The target was a DUF385 domain-containing protein from Streptomyces.

Target sequence: MSPTARPLIELGRPGDEGLPDNAAVIAALSAPAPGPMAQRLLLLHFTGRRTGRAFTIPVGAHTLDEDLVLATSGNWRHNFAGGGDAEITWQGDRRPARLDLVTDPVRIANGYLRLIRLYGPAAQRRLDLTIHPDRPPTTADLRDAVERYGLSLIDVRLSAPRPPAPSHPGAQDAAGT

Starting minibinder sequence: GKKREDLTPADRRRVRELFRRLIPATAAGSGGLEEQEAVRAELAQIYESPEEIYDDLHNFIISNFRRNQ

The predicted pose of the binder on its target:
């Protein structure tokens, strides 16, 4: 960061008091019917490359070009450099996945700018960024944030959905209201 | 209800309290449905738009996890 200038994009947002218990969040997202909170959040299950430890973390789910993408600055992202296997629990359904860390800063910056435009007023909340209102953000602003904070994207390829049970899948009553 | 930019600091504190109730109620599944409904009803009184509730809940969750990774 230049000593005389504030960057347009900063990681995080103010107001961190009284945060939730992470174990409670994981339990809620693991529930069979996790409700609206699971529309935008998934659980990522993976084994750390350096430690061999199993991890389960909540991550925001995004879509670019109909593909599932994760947005993160977390150190855990390095487990997916060169690609890596994981499992994802999304909307109550746990599936194998292949995750590929995007390393090209230009691709990351363009992806984030596209997400910012997609989300409009919700962008700061969906991406956990501060986007100062002085002017519209540019690719250069996002490249600066990539360099400063390690903003990253991860491409996700989910396995094919599990085949339906042998019973007729359409037998469920459709009268939900 | 209010637009998000018009929430007062007191509104924001209440919203965080409601989110802290909603998460364990969700984890309880069917046993927490009454509490989930009560929390959602109060949030709907505070916010003009349901989409803003879920955007704020999303940020509440992911900002905490990022800080603790």
């Amino acid at each position: 960061m230049s000593p005389t200038a504030r960057p347009l994009i900063e990681l995080g947002r103010p107001g961190d008091e009284g945060l939730p218990d992470n174990a409670a969040v994981i339990a809620a997202l693991s529930a069979p019917a996790p409700g609206p909170m699971a529309q935008r959040l998934l659980l990522l299950h993976f084994t750390g490359r350096r430690t061999g430890r199993a991890f389960t973390i909540p991550v925001g789910a995004h879509t670019l070009d109909e593909d599932l993408v994760l947005a993160t600055s977390g150190n855990w992202r390095h487990n997916f450099a060169g690609g890596g296997d994981a499992e994802i629990t999304w909307q109550g359904d746990r599936r194998p996945a292949r995750l590929d860390l995007v390393t090209d800063p230009v691709r990351i910056a363009n992806g984030y700018l596209r997400l910012i435009r997609l989300y409009g007023p919700a962008a700061q909340r969906r991406l956990d960024l501060t986007i100062h209102p002085d002017r519209p953000p540019t690719t250069a602003d996002l490249r600066d944030a990539v360099e400063r904070y390690g903003l990253s994207l991860i491409d996700v390829r989910l396995s094919a959905p599990r085949p339906p049970a042998p019973s007729h899948p359409g037998a469920q009553d459709a009268a939900g209201t | 209800g209010k637009k998000r930019e018009d929430l007062t600091p007191a509104d924001r504190r209440r919203v965080r309290e409601l989110f802290r109730r909603l998460i364990p109620a969700t984890a309880a599944g069917s046993g927490g449905l009454e509490e989930q409904e009560a929390v959602r009803a109060e949030l709907a009184q505070i916010y003009e738009s349901p989409e803003e509730i879920y955007d704020d809940l999303h940020n509440f969750i992911i900002s905490n996890f990022r800080r603790n990774q």

All structures and binding changes described here were computed predictions, and none was measured.

The first mutant carried E51R in helix 3 of the binder, where Glu51 had formed a salt bridge and a backbone hydrogen bond with target Arg40. With this mutation, affinity was predicted to hold steady, so the starting design remained the parent sequence, the best so far and the basis for the next mutant. Arg51 only grazed target Arg40, while binder Glu52 gained a backbone hydrogen bond to target Arg125 and binder Arg67 settled against target Leu19. These gains may have offset the lost charge pair.

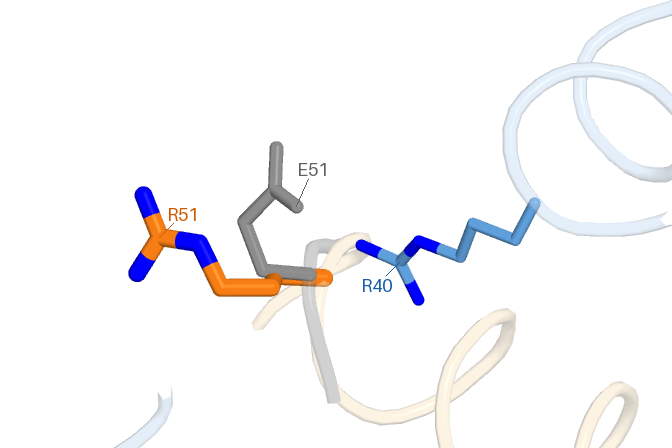
E51R near target Arg40, with the old side chain in gray, the new one in orange and the target residue in blue. Only one of the repeated predictions is pictured each time, with dashes for its possible hydrogen bonds; the description keeps to bonds found in a majority of the models.

F60Y added a hydroxyl to a helix 3 ring that had rested on Leu19 and Pro20 in a target loop. Against the target, the mutant was predicted to perform on par with the parent sequence, and it was set aside. Tyr60 kept the Pro20 contact but traded Leu19 for target Gly18, hydrogen bonding to its backbone, and binder Arg16 met target Glu17. Exchanging a nonpolar contact for a polar one apparently brought no net benefit.

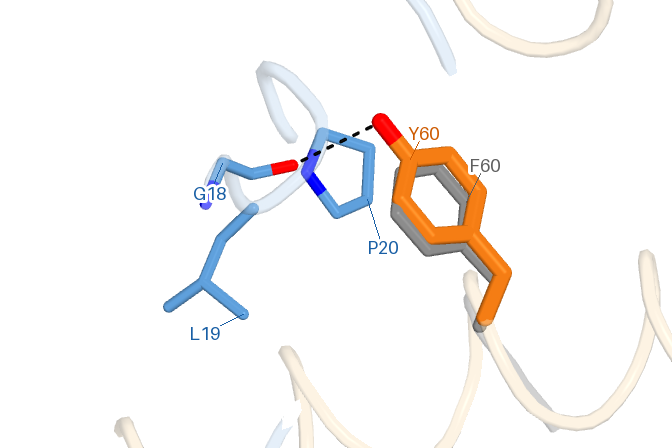
F60Y beside target Gly18, Leu19 and Pro20.

R67E reversed a charge late in helix 3, where Arg67 had only brushed target Asp16 and Leu19. Carrying R67E, the modelled complex appeared as stable as that of the parent sequence, which was retained. Glu67 made no lasting contact with the target, suggesting that this position contributed little with either charge.

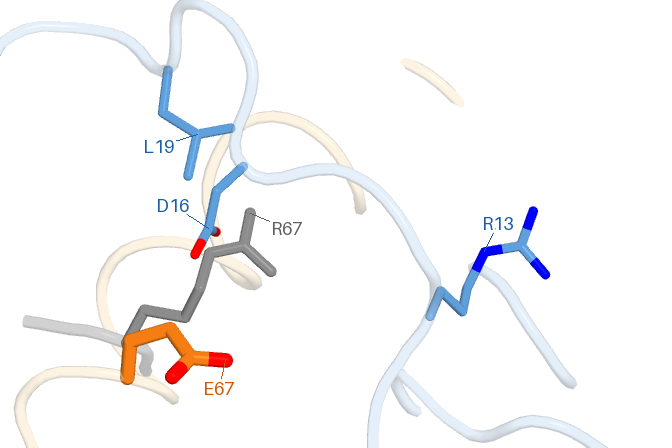
R67E with target Arg13, Asp16 and Leu19.

I23Y placed an aromatic ring in helix 1, where Ile23 had nestled against Ala24 and Val25 of a target helix. With the binder carrying I23Y, predicted affinity fell sharply, and the mutation was dropped. The mutant could not be placed on the target with confidence, so its contacts were unknown. A plausible explanation was that a snug nonpolar site suited to isoleucine had no room for a longer, rigid side chain with a polar tip.

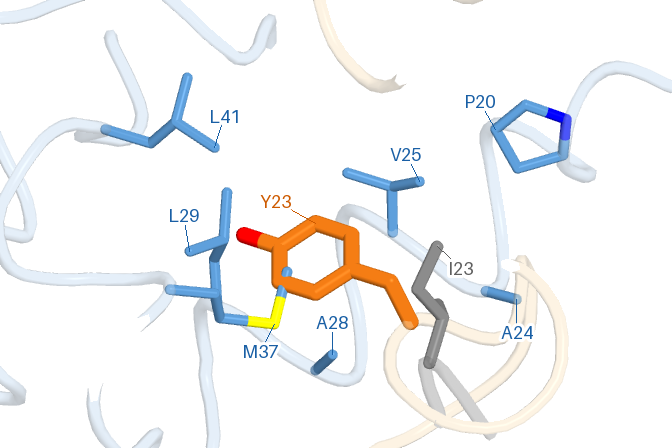
I23Y laid onto the parent sequence's pose, among target residues including Ala24, Val25, Ala28 and Met37.

F65S removed a helix 3 ring that had lain against target Ile57 and Pro58. Against the target, this mutant was computed to do about as well as the parent sequence and was not carried forward. Ser65 still touched Pro58 and hydrogen bonded to its backbone, although binder Asn64 lost its hydrogen bond to target Asn22. The new bond to the target strand may have made up for some of the lost nonpolar surface.

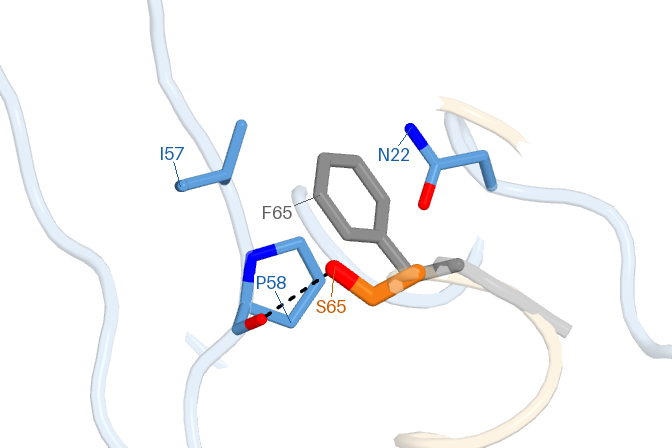
F65S near target Asn22, Ile57 and Pro58.

T26M lengthened a helix 1 side chain that had sat against target Ala28, Pro34 and Met37. Carrying T26M, the predicted complex appeared less stable, and the parent sequence was kept. Met26 touched only Met37 of that group, while binder Tyr54 gained contact with target Arg40. The long, flexible methionine probably fitted the surface near target Ala28 less well than a compact, branched residue.

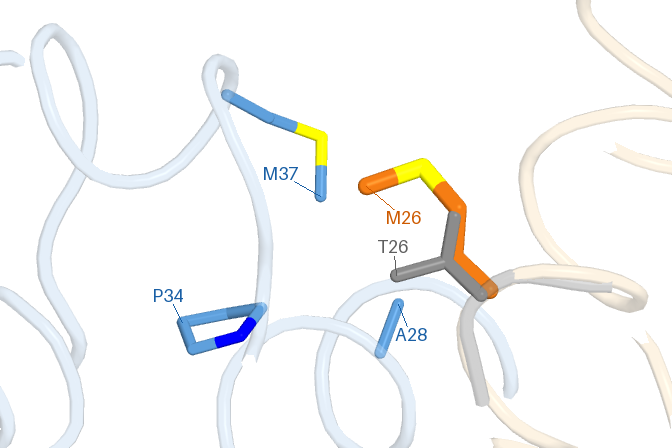
T26M with target Ala28, Pro34 and Met37.

T26I replaced the same threonine, with its contacts to target Ala28, Pro34 and Met37, by a branched hydrocarbon. With isoleucine there, affinity was expected to stay level, and the parent sequence did not change. Ile26 leaned on Ala28 alone, while binder Arg16 reached target Glu17 and binder Tyr54 reached target Arg40. Like threonine, isoleucine branches close to the backbone, which may explain why it preserved the Ala28 contact and was tolerated where methionine was not.

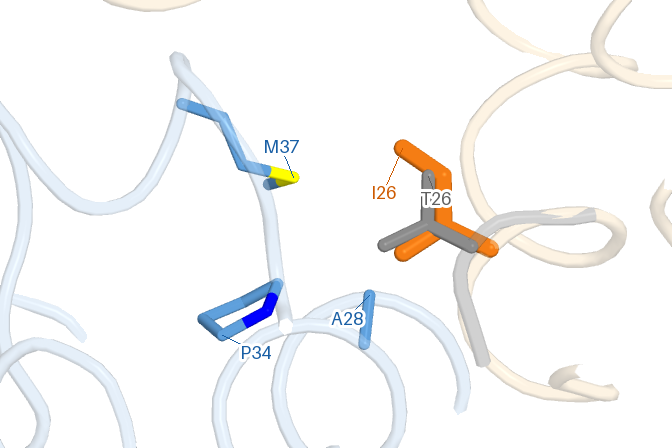
T26I with target Ala28, Pro34 and Met37.

R66M neutralized a helix 3 arginine that had touched target Leu11 and formed a salt bridge with target Asp128. Against the target, the mutant's predicted performance matched that of the parent sequence, which stayed in place. Met66 merely skimmed target Ala71, Thr72 and Ser73, and binder His58 lost its hydrogen bond to the backbone of target Arg126. Meanwhile the binder's Ile23, Arg40 and Tyr54 gained contacts with target Met37, Pro36 and Gln39, respectively, perhaps balancing those losses.

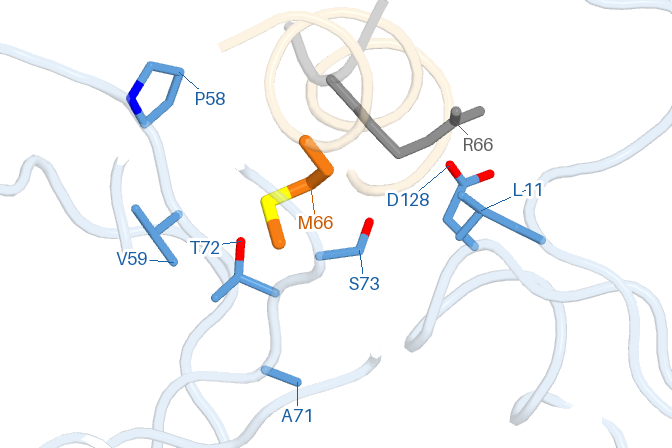
R66M among target residues including Leu11, Ala71, Thr72, Ser73 and Asp128.

A27T enlarged the binder's Ala27, in helix 1, which had faced the target's own Ala27 and Ala28. Carrying A27T, the modelled complex appeared far less stable than that of the parent sequence, and the mutant was discarded. Thr27 touched the same alanines, so the contacts did not explain the loss. The helices may have approached too closely here to accept a branched, partly polar side chain in place of a methyl group.

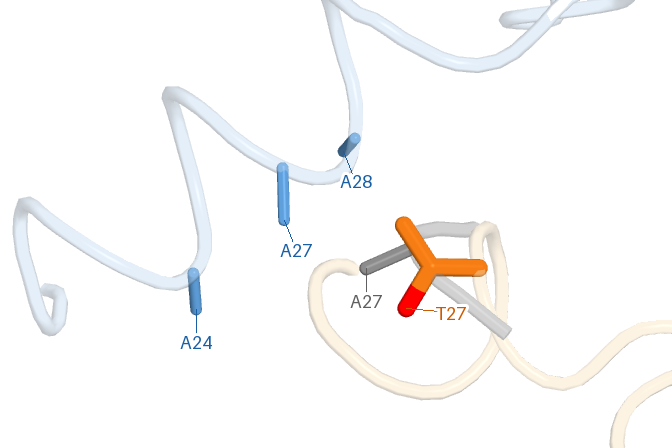
Binder A27T opposite target Ala24, Ala27 and Ala28.

D56K reversed the charge of a helix 3 aspartate that had been salt bridged to target Arg125. With the binder carrying D56K, computed affinity was about unchanged, and the mutation was not kept. Lys56 lay along Arg125, and binder Asp55 also lost its salt bridge to that arginine. Binder Tyr54 gained contacts with target Met37 and Arg40, which may have compensated. Alternatively, these charge pairs may have been worth little, as is common where water can reach them.

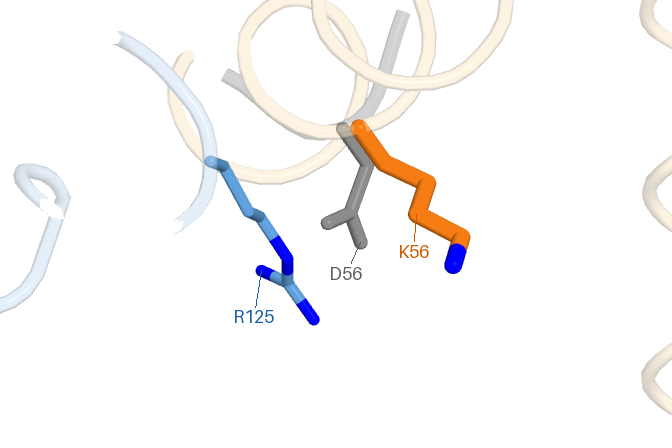
D56K beside target Arg125.

I53A trimmed a helix 3 isoleucine that had made no consistent contact with the target. Against the target, the I53A mutant was predicted to perform better, and it became the parent sequence. Ala53 made no steady contact either, but its neighbor Glu52 gained a salt bridge and a backbone hydrogen bond with target Arg125, and binder Ile23 reached target Met37. The benefit was presumably indirect, with the smaller side chain letting the binder's helices settle differently against the target.

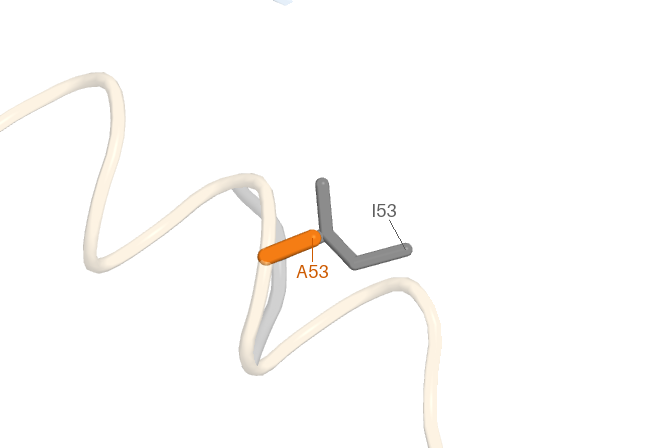
I53A, with no target residue close enough to be drawn.

H58G, made on the I53A background, removed a helix 3 side chain that had lain among target Arg40, Leu41 and Arg126 and hydrogen bonded to the backbones of both arginines. Carrying H58G, the complex was predicted to be much less stable, so the parent sequence stood. Gly58 scarcely reached target Arg40. Binder Leu57 gained contact with target Met37, but binder Glu52 and Asp56 lost their salt bridges to target Arg125, and Glu52 lost its backbone hydrogen bond too. Histidine probably anchored this stretch, and glycine may also have loosened the helix.

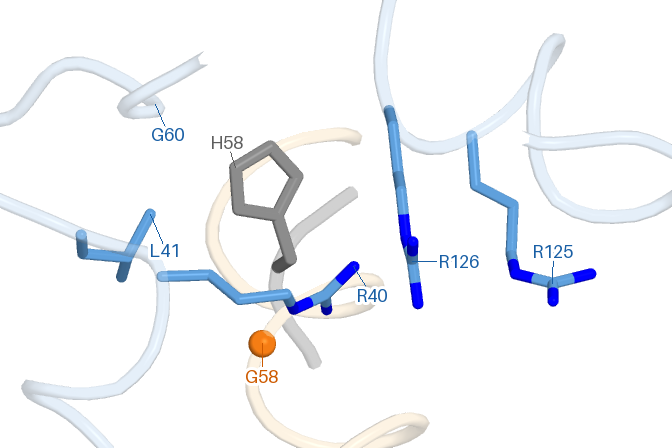
H58G with target Arg40, Leu41, Gly60, Arg125 and Arg126.

R20F changed a helix 1 arginine that, in the current parent sequence, made only glancing contact with target Glu17, Gly18 and Leu19. With phenylalanine in its place, predicted affinity held steady, and the mutation was left behind. Phe20 lay against target Gly18, Leu19 and Pro20. This closer contact brought no evident gain, possibly because the loop offered too shallow a surface to bury the ring.

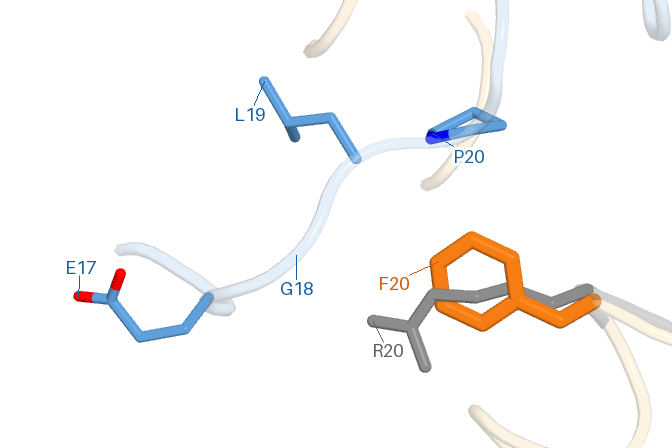
R20F alongside target Glu17, Gly18, Leu19 and Pro20.

R4S altered the binder's N-terminal loop, where Arg4 had rested on target Arg125, close to the positive charges of both that residue and target Arg13. Against the target, the mutant was predicted to outperform the parent sequence, and R4S was carried forward with I53A. Ser4 still touched Arg125 but brought no charge. Relief of repulsion was the likely benefit, and it apparently outweighed the loss of the salt bridge from binder Glu51 to target Arg40 and of contacts from binder Ile23 and Phe65 to target Met37 and Asn22, respectively.

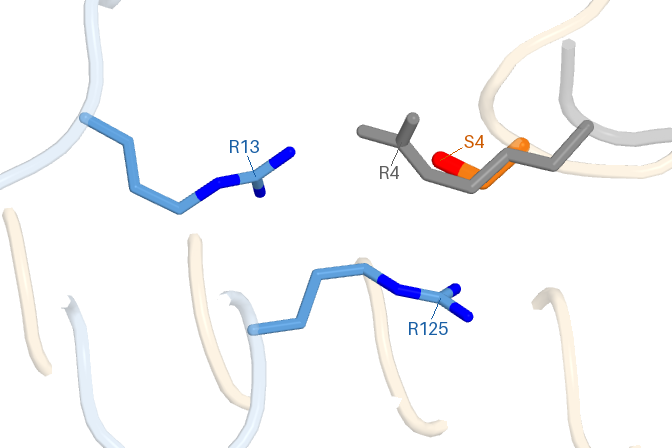
R4S near target Arg13 and Arg125.

T26I was then made on the I53A+R4S background, where Thr26 in helix 1 still touched target Ala28, Pro34 and Met37. Carrying T26I, the modelled complex appeared about as stable as that of the parent sequence, so threonine stayed. Ile26 contacted both Ala28 and Pro34 this time, and binder Tyr54 again met target Arg40. The result supported the idea that a compact, branched shape mattered more here than the hydroxyl.

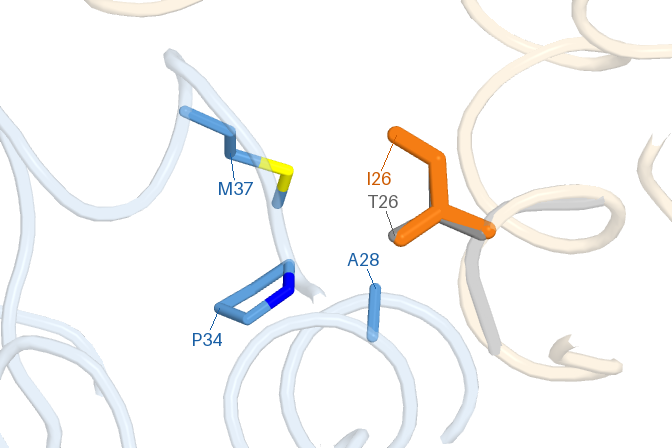
T26I beside target Ala28, Pro34 and Met37.

F60L swapped an aromatic side chain in helix 3 for an aliphatic one, at a point when Phe60 rested only on target Pro20. With the binder carrying F60L, affinity was predicted to rise, and the mutation joined the parent sequence. Leu60 sat against target Leu19 instead. Binder Tyr54 gained contact with target Met37, while binder Arg16 lost contact with target Glu17. Leucine may have fitted this loop better than a flat ring, consistent with the lack of gain from tyrosine, although that had been tried on an earlier background.

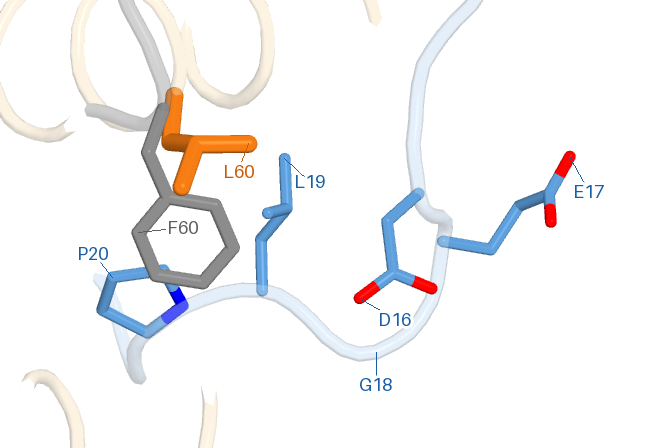
F60L alongside target Asp16, Glu17, Gly18, Leu19 and Pro20.

The best design overall was R4S+I53A+F60L. It was predicted to bind far better than the starting design, and its interface was modelled with confidence.

Final sequence: GKKSEDLTPADRRRVRELFRRLIPATAAGSGGLEEQEAVRAELAQIYESPEEAYDDLHNLIISNFRRNQ

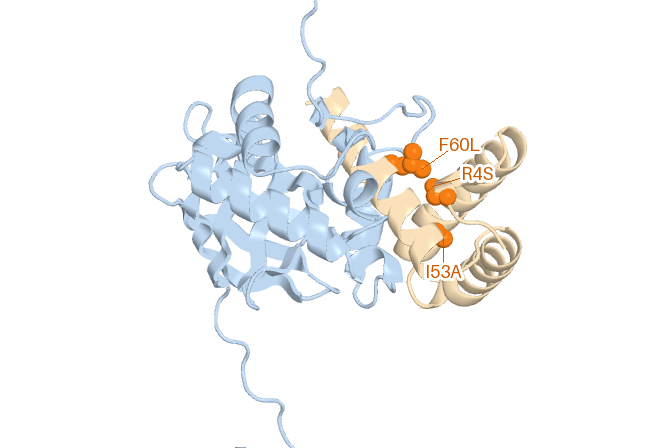
The whole final complex, with the target in pale blue, the binder in pale orange and the side chains changed by R4S+I53A+F60L as orange spheres.

Taken together, the predictions favored a binder with closely fitting side chains on helix 1: aliphatic Ile23 against target Pro20, Ala24 and Val25, small Ala27 against target Ala27 and Ala28, and threonine or isoleucine at position 26. On helix 3 they favored His58, lodged among target Arg40, Leu41 and Arg126 and hydrogen bonded to the target backbone, along with Leu60 against target Leu19. They also preferred alanine to isoleucine at binder position 53, outside the contact surface, and a small neutral residue at position 4, near target Arg13 and Arg125.

In the final model, binder Glu52, Asp55 and Asp56 supplied negative charge to target Arg40 and Arg125, binder Asn59 and Asn64 made hydrogen bonds, and binder Tyr54 and Ile61 covered largely nonpolar surface, though of these only Asp56 was mutated. Binder positions 20, 51, 56, 65, 66 and 67 each tolerated the one substitution tried, even where it cost a salt bridge. What the predictions disfavored was a bulky tyrosine at 23, a long methionine at 26, even the modest enlargement to threonine at 27, loss of the histidine side chain at 58, and an arginine at 4 facing the target's own positive charges.